# Substitutions in an antibody Fv against 5-hydroxyisourate hydrolase

The target was 5-hydroxyisourate hydrolase from the Burkholderia cepacia complex.

Target sequence: MTGISTHLLDVTSGKPIVGVRIELFDLDARPPVLVARAASNADGRNDAPMMSGDLARSGTFELRFHLGAYFTAPDALLDVVAVRFTVTDPAQHYHVPLLCTPWYASVYRGS

Starting Fv, numbered sequentially along each chain: VH: QVQLQESGPGLVKPSETLSLTCTVSGFSVSSYFSHWVRQAPGKGLEWLGVIFGEVLTEYNTPFTSRLTISVDTSKNQFSLKLSSVTAADTAVYYCAREEAPTLQHWGQGTLVTVSS VL: EIVLTQSPDFQSVTPKEKVTITCRASQSVDGNLHWYQQKPDQSPKLLIKHASTLESGIPSRFSGSGSGTDFTLTINSLEAEDAATYYCQQSYSDLWTFGQGTKLEIK

Folding the sequences together gives this model.
Amino acid sequence: MTGISTHLLDVTSGKPIVGVRIELFDLDARPPVLVARAASNADGRNDAPMMSGDLARSGTFELRFHLGAYFTAPDALLDVVAVRFTVTDPAQHYHVPLLCTPWYASVYRGS
Amino acid sequence: QVQLQESGPGLVKPSETLSLTCTVSGFSVSSYFSHWVRQAPGKGLEWLGVIFGEVLTEYNTPFTSRLTISVDTSKNQFSLKLSSVTAADTAVYYCAREEAPTLQHWGQGTLVTVSS
Amino acid sequence: EIVLTQSPDFQSVTPKEKVTITCRASQSVDGNLHWYQQKPDQSPKLLIKHASTLESGIPSRFSGSGSGTDFTLTINSLEAEDAATYYCQQSYSDLWTFGQGTKLEIK
Repeated sequence: MTGISTHLLDVTSGKPIVGVRIELFDLDARPPVLVARAASNADGRNDAPMMSGDLARSGTFELRFHLGAYFTAPDALLDVVAVRFTVTDPAQHYHVPLLCTPWYASVYRGS
Repeated sequence: QVQLQESGPGLVKPSETLSLTCTVSGFSVSSYFSHWVRQAPGKGLEWLGVIFGEVLTEYNTPFTSRLTISVDTSKNQFSLKLSSVTAADTAVYYCAREEAPTLQHWGQGTLVTVSS
Repeated sequence: EIVLTQSPDFQSVTPKEKVTITCRASQSVDGNLHWYQQKPDQSPKLLIKHASTLESGIPSRFSGSGSGTDFTLTINSLEAEDAATYYCQQSYSDLWTFGQGTKLEIK
């Protein structure tokens, strides 16, 4: 399986984050271009991998998570969380989960 | 094989609601952005809006008060309702699936005429 | 709203000629400009994405260029089947827009 996937978890509630817009940018393009987008589903995931199959390629990419529309806390800090990362082997799958609250986000490469 | 097919009444009376359904196959309607685009006779393409599953919709600004896009996951369909129509809403209506950030898969289109 | 203005609105063309169609955006769209072809009584068909990337199965006589506000679609050796209306579309904004179209007819 190729491509890029994510999983969004609300650490405050322990539940998946639903309905967050997710954008994938190709940063090797000058200027950067949007190459894929999704929204998190009922499980907090994108259903179809982004940049998969014949579209898979190495490069520098950026995921943008539009959390501001999801969190309703009046003093929420986070609006958009951007995660820049490198795909060095496009034959691999890159799973990039996001754990967050209105004030905190953690990202890593999962499996 | 990705396919989209529009269906619905071809004639709608002024002030009534235009209602169309797009039946899709080869993909799940809940997993992709699905769009409505229309084209008045002899005119250009006009983007109406987009839906992603049951979680996100966006509408073109002139239509925000009149347009509803919805999905029926169990039937693998998404739908358009446009209220309070006039003759200016006469157009070919297309449904399309996004291959971000473009529309690579289109239905064949269906003409809706708004006439007394 | 980002307005896309195409030029010309209409052009009568001869086979084998080079044809150039322009699209100007009312503000920068970076590289988020795409081109569609629509033949009479058919659905639109994607030709070029991200200004210059030719879609699979599209003949190499089609090419695109530009960034920011000014974009060009070129047909290097026009064939009779290229008689169609051509539209640019921007995806820079969440509110997508199309250009008004450029109709090519064969002389």

All structures and changes in binding described here were predicted, and none was measured.

## Trial 1: VL H50Y

The model suggested that VL H50Y left affinity for the target lower than before. In CDR-L2, the histidine had rested against target V33 and hydrogen-bonded to the backbone of target L34. With tyrosine, the complex could not be modelled reliably. The larger ring probably could not put a polar atom where the backbone needed one. The starting design remained the parent sequence, the best so far and the basis for the next trial.

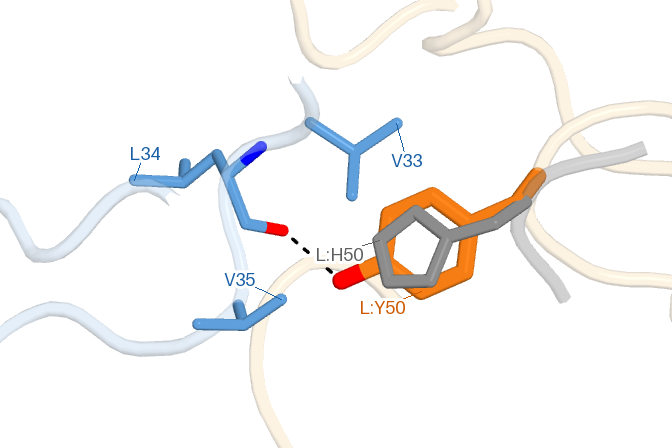
VL H50Y beside target V33, L34 and V35, with the old side chain in gray, the new one in orange and target residues in blue. The close-ups each come from a single predicted structure, whose polar contacts are dashed; the text counts only contacts that most of the models share.

## Trial 2: VL N32V

For the VL N32V variant, binding was expected to be weaker than the parent sequence's. This CDR-L1 asparagine had also formed a hydrogen bond with the backbone of target L34. Valine's short, branched side chain offers no such bond, a plausible cause, although the variant's placement was too uncertain to confirm it. The substitution was dropped.

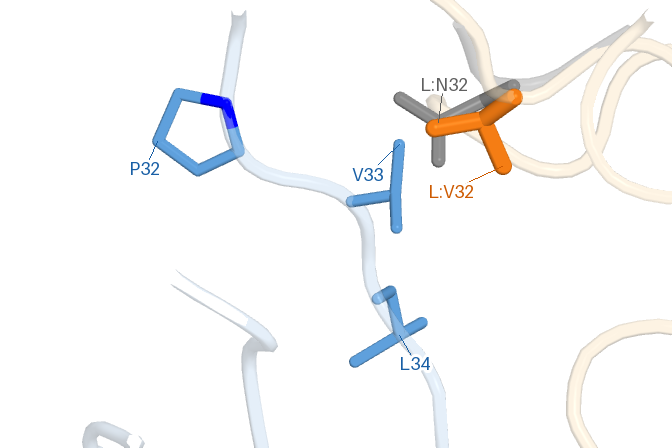
VL N32V laid onto the parent's pose, with target P32, V33 and L34.

## Trial 3: VH L56Y

When it came to VH L56Y, predicted binding got worse. The CDR-H2 leucine had only grazed target R21, and the tyrosine variant had no dependable binding geometry. So faint a contact did little to explain the loss. Leucine stayed.

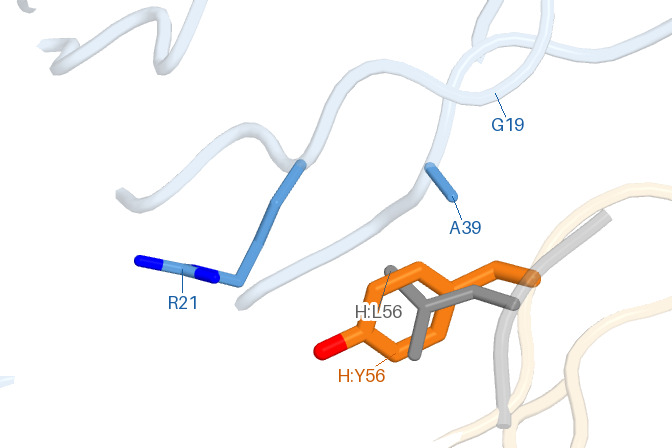
VH L56Y with target G19, R21 and A39.

## Trial 4: VH Y32I

According to the structural model, VH Y32I left binding about the same. Neither residue kept up a contact with the target from this CDR-H1 position, which probably explained why an aliphatic side chain could stand in for the ring. The parent sequence was unchanged.

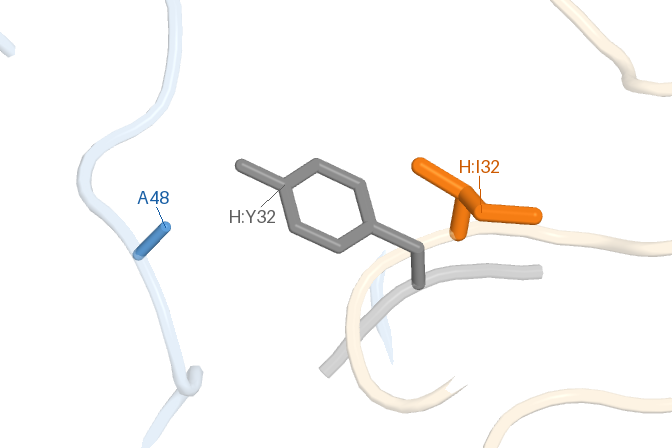
VH Y32I with target A48.

## Trial 5: VL G31E

The model suggested that VL G31E lowered affinity. The CDR-L1 glycine had brushed target P31 and V33, whereas the glutamate variant could not be placed with confidence. A carboxylate was probably a poor match for these nonpolar neighbours, which could not replace the water around it. The substitution was not kept.

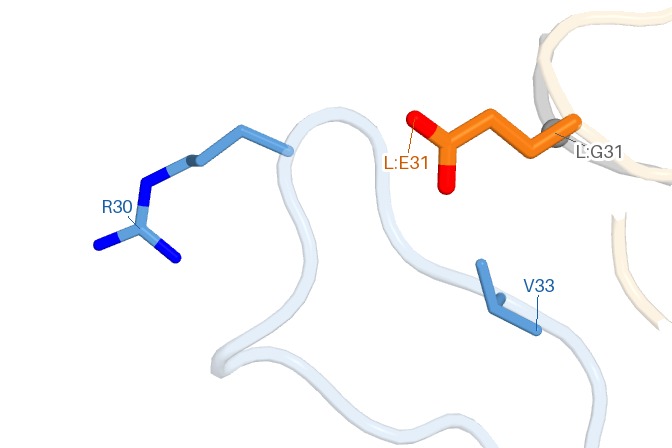
VL G31E with target R30 and V33.

## Trial 6: VL N32Q

For VL N32Q, binding was expected to be stronger than the parent sequence's. Asparagine's hydrogen bond to the target L34 backbone gave way to glutamine packing against target V33 and L34. The extra methylene apparently let the side chain lie along this hydrophobic stretch of strand, outweighing the lost bond. This variant became the parent sequence.

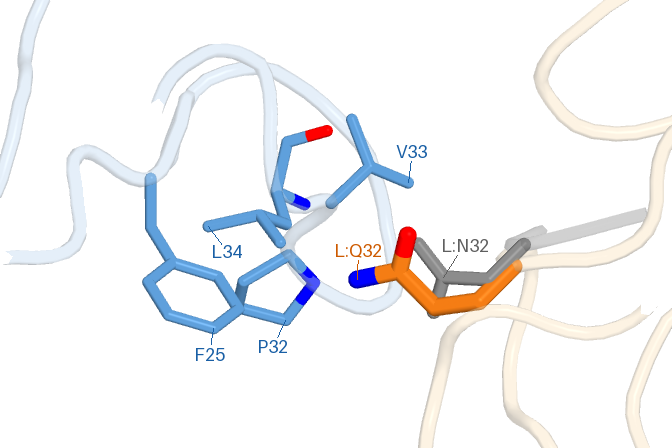
VL N32Q with target F25, P32, V33 and L34.

## Trial 7: VH S31N

With VH S31N, predicted binding got much better. The CDR-H1 serine had touched target D47 and hydrogen-bonded to it, while asparagine sat against target A48 instead. Elsewhere, VH E58 regained the salt bridge to target R21 seen in the starting design. The benefit may therefore have come from better seating of VH as well as from the local contact. The substitution joined VL N32Q in the parent sequence.

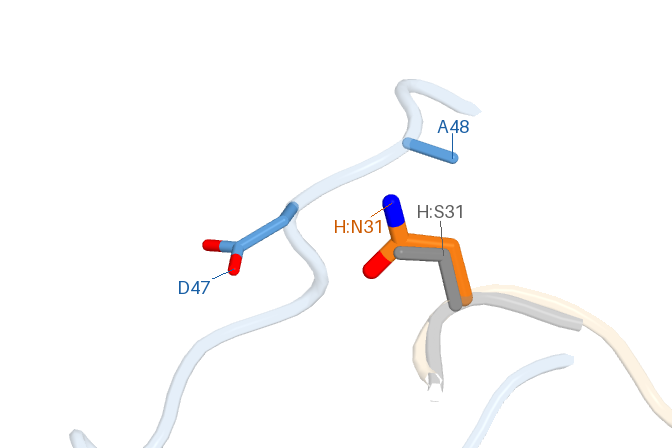
VH S31N with target D47 and A48.

## Trial 8: VH L56Y

According to the structural model, VH L56Y greatly decreased binding in the updated parent sequence. Leucine by now lay against target R21 and A39, and tyrosine did too. However, VH E58 lost its salt bridge to target R21, and VL Q32 came away from target V33 and L34. Making room for the ring seemed to disturb both chains, and the substitution was discarded.

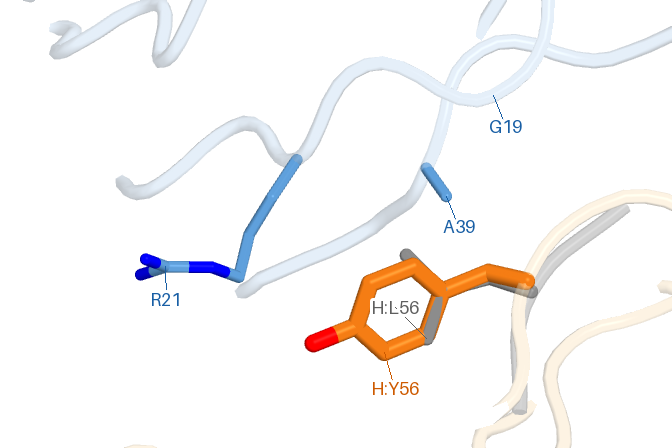
VH L56Y with target G19, R21 and A39.

## Trial 9: VH F52Y

The model suggested that VH F52Y left affinity lower than before. The CDR-H2 ring stayed on target A38 and A39, and its new hydroxyl hydrogen-bonded to target D47. Yet VH E98 no longer packed against target R37, nor VL Q32 against target V33 and L34. Accommodating the hydroxyl may have shifted the Fv at a cost greater than the bond was worth. Phenylalanine was retained.

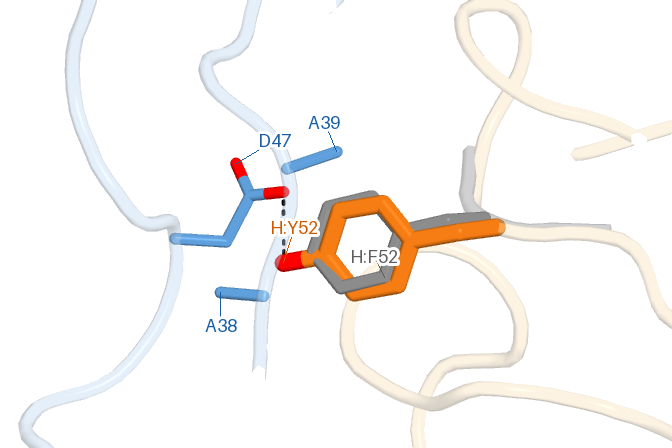
VH F52Y with target A38, A39 and D47.

## Trial 10: VL Q32F

For the VL Q32F variant, binding was expected to be far weaker than the parent sequence's. Phenylalanine kept glutamine's contact with target L34 but exchanged target V33 for F25, and VL D30 lost touch with target P31. Together with the valine result, this suggested that the position needed a slender, flexible or polar side chain more than a hydrophobic one. Glutamine stayed.

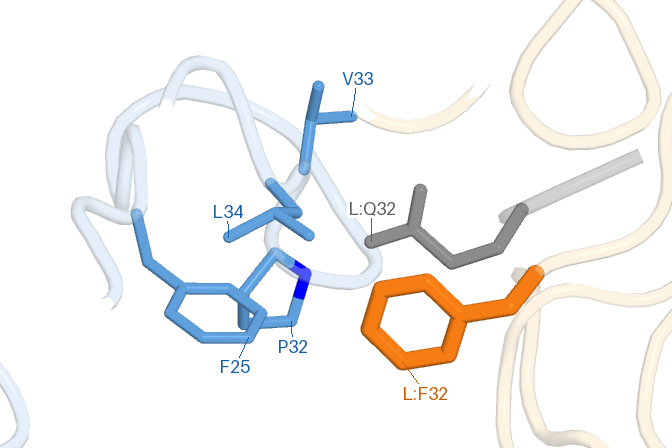
VL Q32F with target F25, P32, V33 and L34.

## Trial 11: VH L56F

When it came to VH L56F, predicted binding got much worse. Phenylalanine still met target R21 but gave up leucine's contact with target A39, and the salt bridge from VH E58 to target R21 broke again. Since this ring has no hydroxyl, aromatic bulk was probably the trouble with tyrosine too. The parent sequence kept leucine.

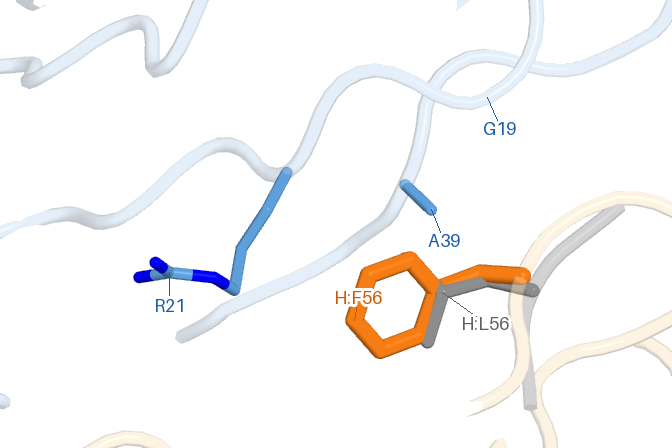
VH L56F with target G19, R21 and A39.

## Trial 12: VL H50F

According to the structural model, VL H50F sharply decreased binding. No trustworthy arrangement of the complex emerged. Phenylalanine might cover target V33 as histidine had, but its ring cannot hydrogen-bond to the target L34 backbone. As with tyrosine, aromatic character alone appeared unable to replace the compact, polar imidazole. Histidine was kept.

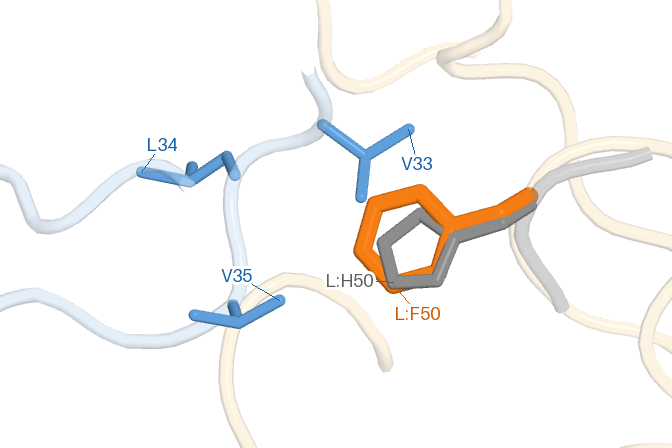
VL H50F laid onto the parent's pose, with target V33, L34 and V35.

## Trial 13: VL G31L

The model suggested that VL G31L left affinity higher than before. Where glycine had hardly reached target P31 and V33, leucine packed against them. The contrast with glutamate, though that was tried in an earlier parent, implied that this patch had room for a side chain and preferred a nonpolar one. The substitution was carried into the parent sequence.

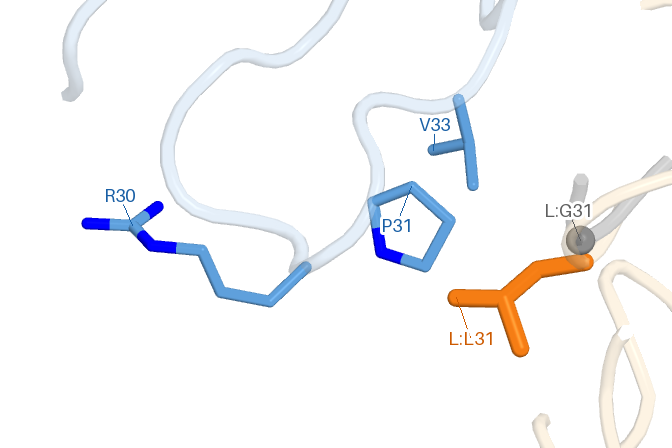
VL G31L with target R30, P31 and V33.

## Trial 14: VH L56P

For VH L56P, binding was expected to be far weaker than the parent sequence's. Leucine had spanned target R21 and A39, while the proline variant had no well-defined position on the target. Proline has less reach and restricts the backbone, so it may have both removed packing and distorted CDR-H2. It was not adopted.

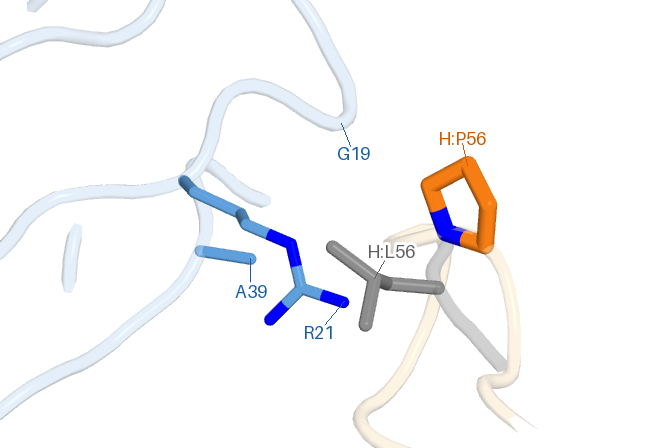
VH L56P laid onto the parent's pose, with target G19, R21 and A39.

## Trial 15: VH L56A

With VH L56A, predicted binding got much worse. The modelled complex was again uncertain, but a methyl group was probably too short to cover target R21 and A39 as leucine had. With larger and smaller replacements all faring poorly, the site appeared to select for size and shape. The parent sequence stood.

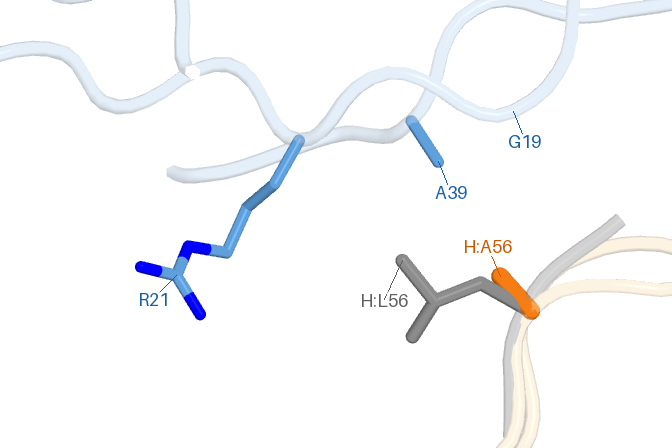
VH L56A with target G19, R21 and A39.

## VH S31N, VL G31L and VL N32Q together

The best design overall combined these three substitutions and was predicted to bind far better than the starting Fv, with a confidently modelled interface.

Final sequence: VH: QVQLQESGPGLVKPSETLSLTCTVSGFSVSNYFSHWVRQAPGKGLEWLGVIFGEVLTEYNTPFTSRLTISVDTSKNQFSLKLSSVTAADTAVYYCAREEAPTLQHWGQGTLVTVSS VL: EIVLTQSPDFQSVTPKEKVTITCRASQSVDLQLHWYQQKPDQSPKLLIKHASTLESGIPSRFSGSGSGTDFTLTINSLEAEDAATYYCQQSYSDLWTFGQGTKLEIK

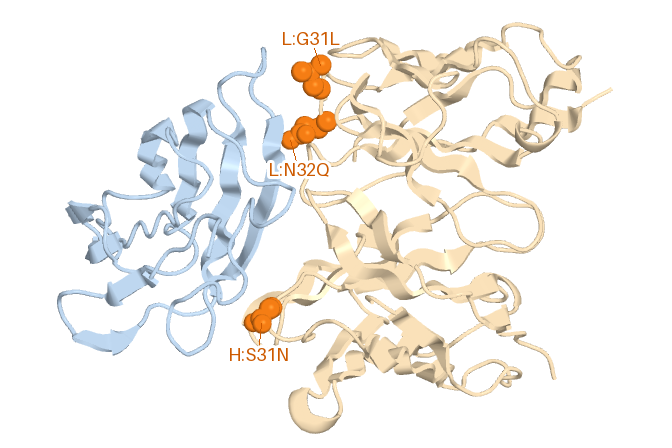
The whole final complex, with the target in pale blue, the Fv in pale orange and the side chains from VH S31N, VL G31L and VL N32Q as orange spheres.

On VL, the predictions favored close coverage of the nonpolar stretch from target P31 to L34. That meant leucine at VL position 31, flexible glutamine at VL position 32, and histidine at VL position 50 to bond with the target backbone. On VH, they favored asparagine at position 31 against target A48, phenylalanine at 52 on target A38 and A39, and a medium-sized aliphatic leucine at 56 against target R21 and A39.

Several unvaried positions also carried the modelled interface. VH F33, V55 and P101 supplied nonpolar packing, while VH E58 and VL D94 formed salt bridges with target R21, as VH E98 did with target R37.

The predictions disfavored negative charge at VL position 31, valine or phenylalanine at VL position 32, larger rings at VL position 50, and aromatic or short side chains at VH position 56. They also weighed against gaining a local hydrogen bond, as VH F52Y did, at the expense of packing elsewhere.